Client: The target is the T9SS C-terminal target domain-containing protein from Bacteroidota bacterium.

Target sequence: MWRVVVLGFLLGLQAQTLGPEVRTALHYDPMRHTLVWTTPEPLTAGDKIEIVDLIGRRVAVFQPLPAEEGSFSLPALAEGLYYARWTTENGRIRAVRRFTVTR

Starting binder sequence: DLKNLKLSEIKRDGKGYLAIIAETEDGDYVILVLDKDLRFVRKFLETEYDLRDLTEDDYDQIVSFRDAIKKFLQ

Predicted structure:
Amino acid sequence: MWRVVVLGFLLGLQAQTLGPEVRTALHYDPMRHTLVWTTPEPLTAGDKIEIVDLIGRRVAVFQPLPAEEGSFSLPALAEGLYYARWTTENGRIRAVRRFTVTR
Amino acid sequence: DLKNLKLSEIKRDGKGYLAIIAETEDGDYVILVLDKDLRFVRKFLETEYDLRDLTEDDYDQIVSFRDAIKKFLQ
């Protein structure tokens, strides 16, 4: 009974597992100065990822192509705090990421 | 609630602003941006899904944390 319950639990976890890239996310790669995005969800034609500075000015905007992941090379940015904000065509926010530029 | 903020971080940026980052009870963040004269330039709430600028009324509701943050800044 006890060993059978443990085996059933592991099989249940297997049915729920989709892998590490299943979440919608934004990630800043400081070594490459790139913004990396992932999502299991379909993109809309109006999807955009905006980079805004600490005081709310938009310093860049990107349109992701339909895929599960991708990346964008960021323009030169002054040192400081920035936000990446990813929105759908209808204005729904998929993700927000704060990141620091130290160069 | 905004009145129970925990100071998380203070950062300068290369443009001369100061960001004070305080955590809410819910795990979100209040970001207070000051200029070189220590005047507030921007105040906003950062959640996983939104950036929302705080209104004048929101600012007044965190006076006790604002005073503590000012003392920290000297």
């Amino acid at each position: 009974m006890w060993r059978v319950v443990v085996l059933g639990f592991l099989l249940g976890l297997q049915a729920q597992t989709l892998g590490p890239e299943v979440r919608t996310a934004l990630h800043y790669d400081p070594m490459r100065h790139t913004l990396v995005w992932t999502t299991p969800e379909p993109l809309t034609a109006g999807d955009k990822i905006e980079i805004v500075d600490l005081i709310g000015r938009r310093v860049a905007v990107f349109q992701p192509l339909p895929a599960e992941e991708g990346s964008f090379s960021l323009p030169a940015l002054a040192e400081g705090l920035y936000y990446a904000r990813w929105t759908t065509e209808n204005g729904r926010i998929r993700a927000v990421r704060r990141f620091t530029v130290t160069r | 609630d905004l009145k129970n903020l925990k100071l998380s971080e203070i950062k300068r940026d290369g443009k001369g602003y100061l960001a004070i980052i305080a955590e809410t009870e819910d795990g979100d963040y209040v970001i207070l941006v000051l200029d070189k004269d220590l005047r507030f330039v921007r105040k906003f709430l950062e959640t996983e899904y939104d950036l929302r600028d705080l209104t004048e009324d929101d600012y007044d509701q965190i006076v006790s944390f604002r005073d503590a943050i000012k003392k920290f800044l000297q």

Consultant: All the structures and binding effects we discuss are inferred by computation, and none has been measured.

Client: What does Asp50→Met + Thr55→Ser do for the binder?

Consultant: It is predicted to boost binding, so this mutant becomes the template. Met50, in the fifth strand, only grazes target Ile93 and Val96, as Asp50 did, while loop position 55 has no stable contact either way. Nearby, binder Glu48 gains a backbone hydrogen bond with target Val96. An uncharged side chain may suit those hydrophobic neighbours better, but neither change can be credited alone.

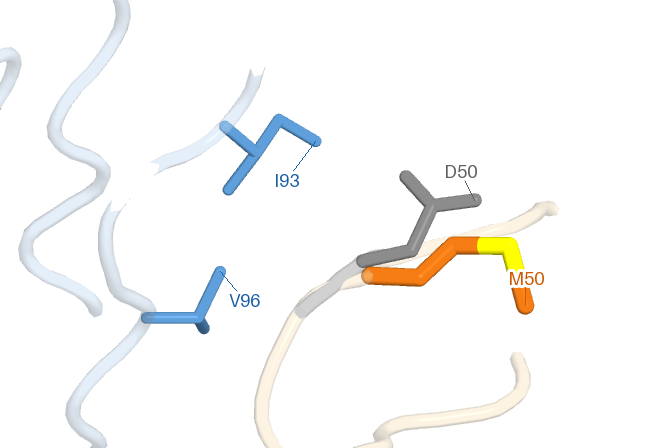
Asp50→Met beside target Ile93 and Val96, with the old side chain gray, the new one orange and target residues blue. Dashes in these pictures mark polar contacts in a single prediction; the discussion ignores those that don't recur across predictions.

Client: And Phe44→Trp + Glu46→Arg?

Consultant: The predicted effect is strongly negative, and no reliable binding arrangement emerges. In the template's fourth strand, both residues rest against target Tyr83. Glu46 also hydrogen-bonds to it and forms a salt bridge with target Arg98. Arginine would put like charges together, and tryptophan may crowd the tyrosine.

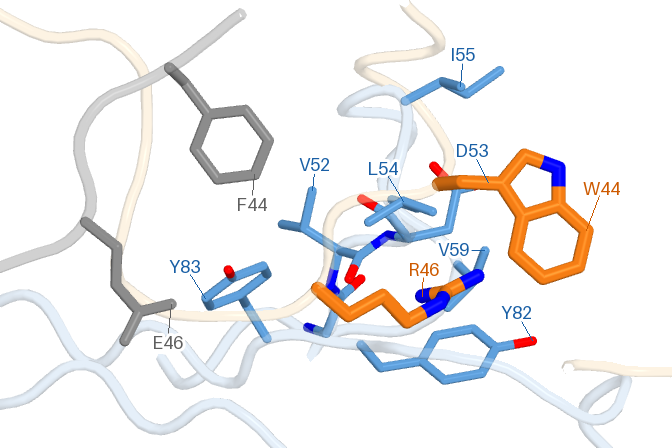
Phe44→Trp + Glu46→Arg overlaid on the template's pose, near target residues including Val52, Leu54, Ile55 and Tyr83.

Client: How does Lys15→His + Leu51→Met fare?

Consultant: That mutant is expected to be a weaker binder. Loop residue 15 still touches target Ala78 but loses its salt bridge to target Asp53, as fits a mostly uncharged histidine. Met51 keeps leucine's contacts with target Tyr83 and Val96, so the missing charge pair is the likelier cause.

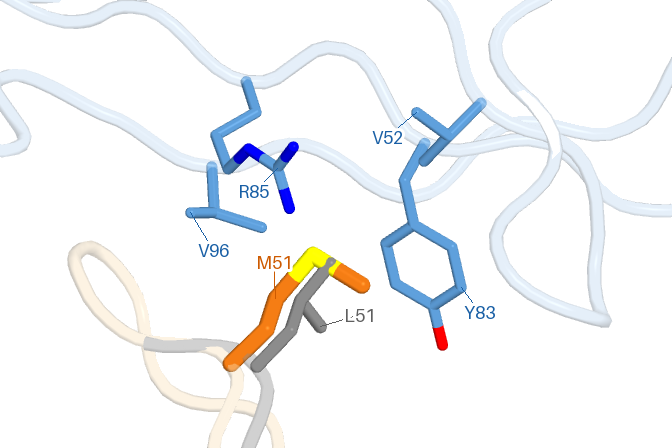
Leu51→Met with target Val52, Tyr83, Arg85 and Val96.

Client: What about Tyr17→Lys + Tyr29→Phe + Leu51→Glu?

Consultant: Together they are predicted to be very damaging, leaving the binder's placement uncertain. Tyr17, in the second strand, normally covers target Ile55, and Leu51 lies against target Tyr83 and Val96. Putting charges at both hydrophobic contacts is probably costly. Tyr29 only brushes target Arg98.

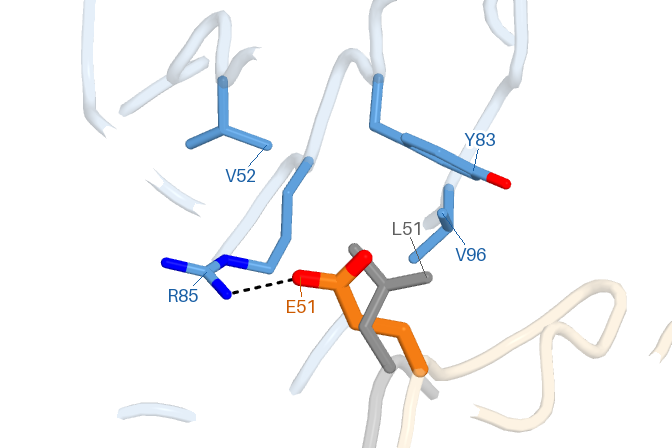
Leu51→Glu alongside target Val52, Tyr83, Arg85 and Val96.

Client: Suppose we take Tyr17→Met + Val33→Phe.

Consultant: This is predicted to diminish binding sharply, with no dependable model of the complex. Binder Tyr17 and third-strand Val33 meet neighbouring target loop residues, Ile55 and Leu54 respectively. The replacements are hydrophobic, so shape may be the issue: methionine lacks the flat ring, and phenylalanine needs much more room than valine.

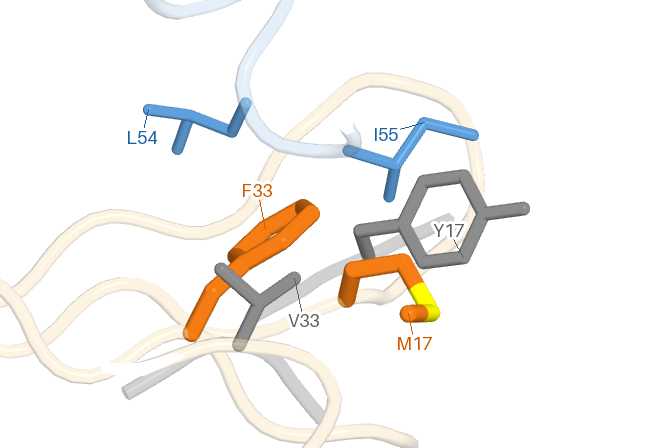
Tyr17→Met + Val33→Phe near target Leu54 and Ile55.

Client: What happens with Leu18→Ile + Glu48→Asp + Tyr49→Glu?

Consultant: The set is predicted to be harmless but brings no gain, so the template stays. Position 18 has no lasting target contact. Asp48 keeps the hydrogen bond to target Val96, which uses backbone atoms and so need not depend on side-chain length. Tyr49 skimmed target Ile93 through Val96, and Glu49 skims only the ends of that stretch. Binder Asp13 also loses contact with target Gly80.

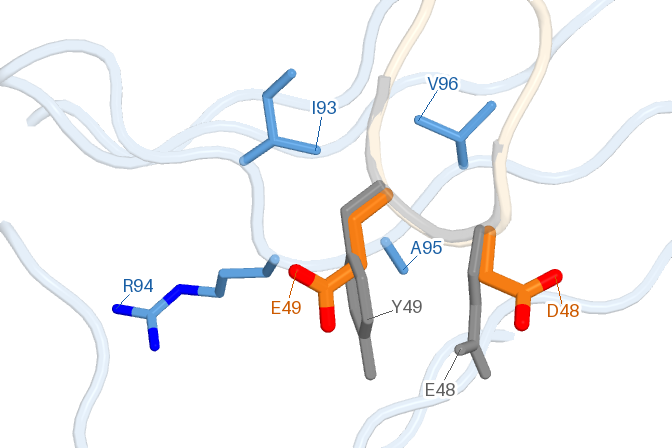
Glu48→Asp + Tyr49→Glu by target Ile93, Arg94, Ala95 and Val96.

Client: How about Tyr17→Val + Tyr29→Gln + Arg42→Thr?

Consultant: This is expected to be a much weaker binder, without a well-defined position on the target. Arg42, in the fourth strand, hydrogen-bonds to the backbone of target Leu54 and joins Tyr17 against target Ile55. Threonine and valine are probably too short to do the same. Tyr29's contact is marginal, though its change may contribute.

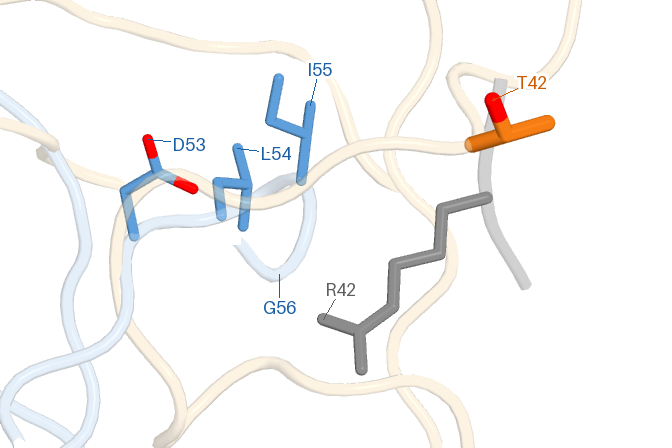
Arg42→Thr overlaid on the template's pose, with target Asp53, Leu54, Ile55 and Gly56.

Client: And Lys15→Met + Glu46→Gln?

Consultant: The pair is predicted to be very harmful. Met15 gives up the salt bridge to target Asp53 and the contact with Ala78, merely grazing target Arg57. Gln46 still leans on target Tyr83 but no longer hydrogen-bonds to it, and a hydrogen bond replaces the salt bridge to target Arg98. Similar size apparently cannot make up for the lost charges.

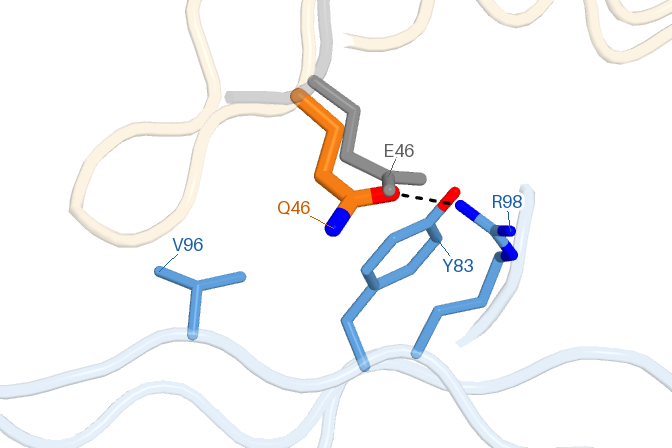
Glu46→Gln with target Tyr83, Val96 and Arg98.

Client: What is predicted for Ile21→Thr + Glu46→Gln?

Consultant: A large negative effect, and this time no trustworthy complex. Ile21, in the second strand, lightly touches target Leu81 and Arg98, and threonine makes that spot smaller and more polar. Glutamine again removes the charge facing target Arg98. That shared change casts suspicion on position 46, although it is never made alone.

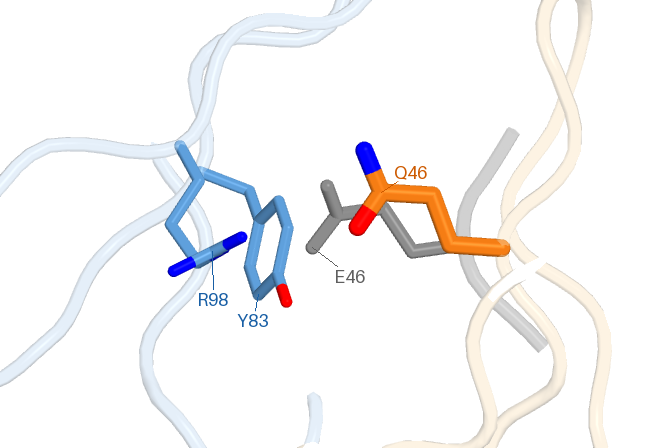
Glu46→Gln overlaid on the template's pose, beside target Tyr83 and Arg98.

Client: What of Leu32→Ile + Met50→Gly?

Consultant: They are predicted to be tolerated, with the template unchanged. Position 32 makes no consistent target contact, and Gly50 still grazes target Ile93 and Val96. Binder Glu48 loses its backbone bond to target Val96, and binder Asp13 its contact with target Gly80. So neither that bond nor the methionine side chain seems essential.

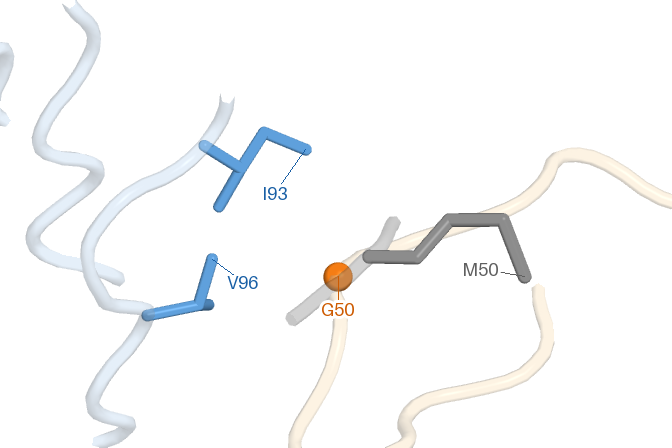
Met50→Gly next to target Ile93 and Val96.

Client: Consider Arg42→Leu + Tyr49→Met + Met50→Phe.

Consultant: Binding is predicted to diminish greatly, and where the binder sits becomes unclear. Leucine is hydrophobic like target Ile55, but its side chain cannot supply arginine's hydrogen bond to the target Leu54 backbone. Positions 49 and 50 touch lightly and have accepted other residues, which points toward position 42, though a bulky Phe50 could also interfere.

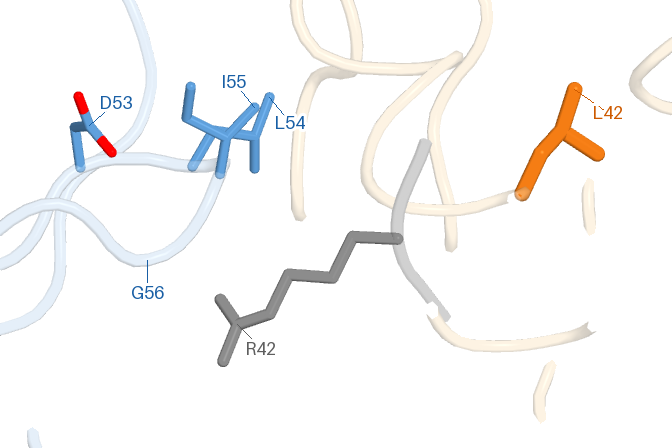
Arg42→Leu overlaid on the template's pose, near target Asp53, Leu54, Ile55 and Gly56.

Client: How does Ile31→Val + Phe44→His compare?

Consultant: It is predicted to be highly damaging, with no convincing fit to the target. Third-strand Ile31 makes only glancing contact with target Leu54 and Tyr83, whereas Phe44 sits against that tyrosine. Histidine's smaller, more polar ring may be a poor substitute there.

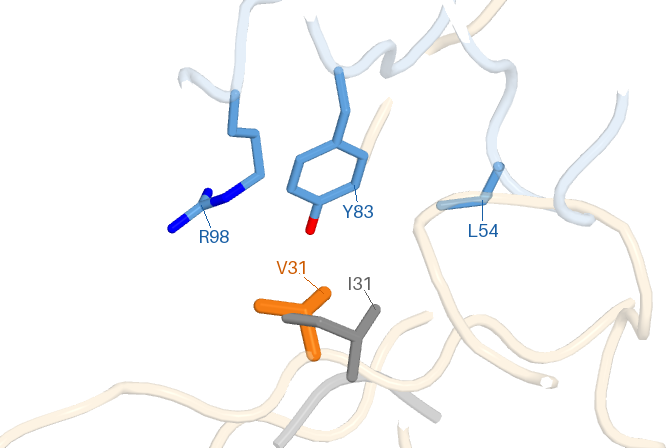
Ile31→Val overlaid on the template's pose, with target Leu54, Tyr83 and Arg98.

Client: And Gly14→Thr + Ala19→Leu + Val33→Leu?

Consultant: The predicted effect is severely negative, and the complex cannot be modelled with confidence. Binder Ala19 and Val33 both contact target Leu54, so enlarging them may overfill its space. Loop residue Gly14 forms a backbone hydrogen bond with target Glu79, which a branched threonine might strain.

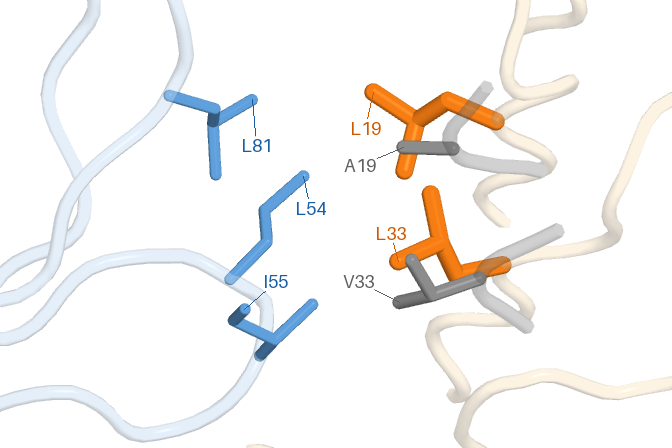
Ala19→Leu + Val33→Leu around target Leu54, Ile55 and Leu81.

Client: What would Gly14→Val + Arg42→Pro do?

Consultant: That mutant is expected to be a far weaker binder, again with no settled placement. Proline cannot reproduce Arg42's side-chain reach to target Leu54 and Ile55, and it tends to disrupt strands. Valine adds branching where the binder's backbone meets target Glu79. Either could be responsible.

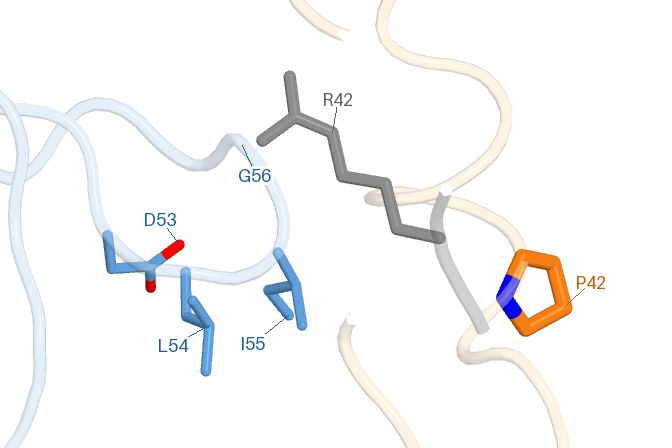
Arg42→Pro overlaid on the template's pose, by target Asp53, Leu54, Ile55 and Gly56.

Client: What about Gly14→Ala + Ile31→Val + Arg66→Ser?

Consultant: These are predicted to be advantageous, and all three enter the template. Ala14 keeps the backbone bond to target Glu79 and now also nestles against that residue, a plausible source of the gain. Val31 brushes target Tyr83 but no longer Leu54, and helix position 66 has no regular target contact before or after. Binder Asp13 loses its contact with target Gly80. Since Val31 is accepted here, Phe44→His looks like the main problem in the earlier pairing.

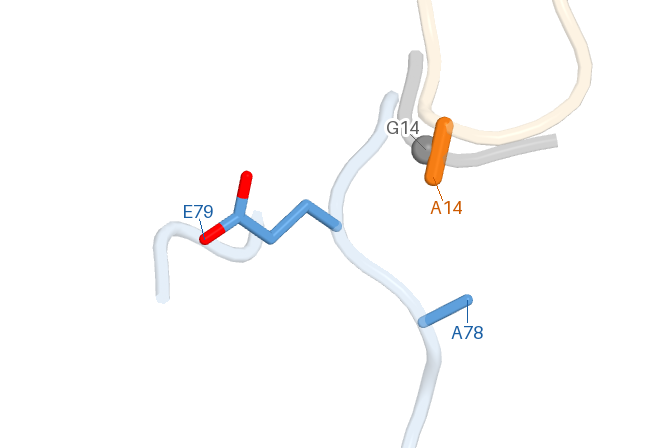
Gly14→Ala beside target Ala78 and Glu79.

Client: How does Tyr17→Ser + Val31→Glu come out?

Consultant: It is predicted to be extremely harmful, giving no credible bound arrangement. Serine removes the ring that covers target Ile55, while glutamate brings a charge into a hydrophobic position near target Tyr83. Every mutant replacing Tyr17 has a large predicted loss, though each carries other changes too.

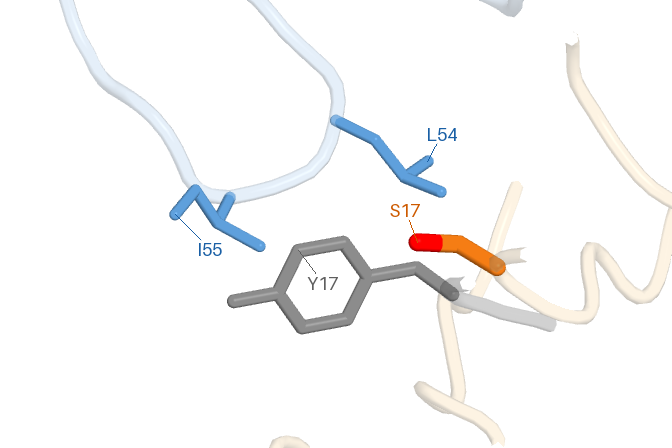
Tyr17→Ser overlaid on the template's pose, with target Leu54 and Ile55.

Client: And Thr47→Gly + Tyr49→Glu?

Consultant: The pair is predicted to be helpful and is carried forward. Gly47, in the fourth strand, grazes target Val96 as threonine did. Tyr49 lay against target Arg94 in this template, whereas Glu49 only skims target Ile93, Arg94 and Val96. Binder Leu51 gains contact with target Arg85. Glutamate may suit these positively charged surroundings, but it forms no salt bridge and was part of an earlier neutral mutant, so the contacts leave the gain partly unexplained.

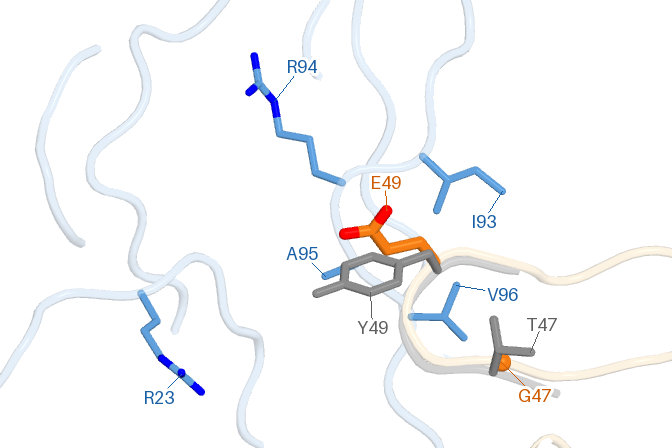
Thr47→Gly + Tyr49→Glu with target Arg23, Ile93, Arg94, Ala95 and Val96.

Client: Which design is best overall?

Consultant: The template we have just reached, which is expected to be a much stronger binder than the starting design and has a confidently modelled interface. It carries Gly14→Ala + Ile31→Val + Thr47→Gly + Tyr49→Glu + Asp50→Met + Thr55→Ser + Arg66→Ser.

Its sequence is: DLKNLKLSEIKRDAKGYLAIIAETEDGDYVVLVLDKDLRFVRKFLEGEEMLRDLSEDDYDQIVSFSDAIKKFLQ

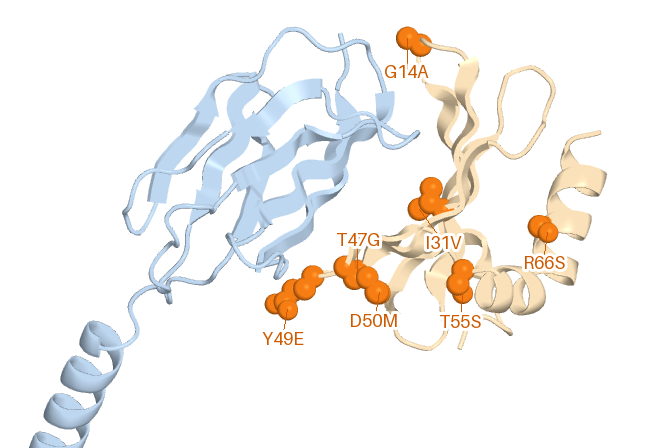
The whole final complex, with the target pale blue, the binder pale orange and side chains that differ from the start as orange spheres.

Client: So what does this target want from a binder?

Consultant: The predictions favor a close fit around two target sites. At the loop containing target Leu54 and Ile55, that means small hydrophobic residues at binder positions 19 and 33, tyrosine at 17, and arginine at 42 to reach the backbone. Around target Tyr83, it means phenylalanine at binder position 44 and a hydrophobic residue such as leucine at 51, which also meets target Arg85 and Val96.

They also favor complementary charges, with binder Lys15 facing target Asp53 and binder Glu46 facing target Arg98. Binder Lys11 and Ile21 add contacts with target Leu81 and Arg98 respectively, while binder Ala14 and Glu48 make backbone bonds to target Glu79 and Val96. Small, unbranched residues appear to suit position 14, and positions 47 to 50 allow more variety.

The predictions weigh against neutralizing or reversing the paired charges, adding bulk around target Leu54, charging the hydrophobic contacts, or replacing binder Tyr17, Arg42 or Phe44. Because every mutant combines changes, these preferences for individual positions remain inferences.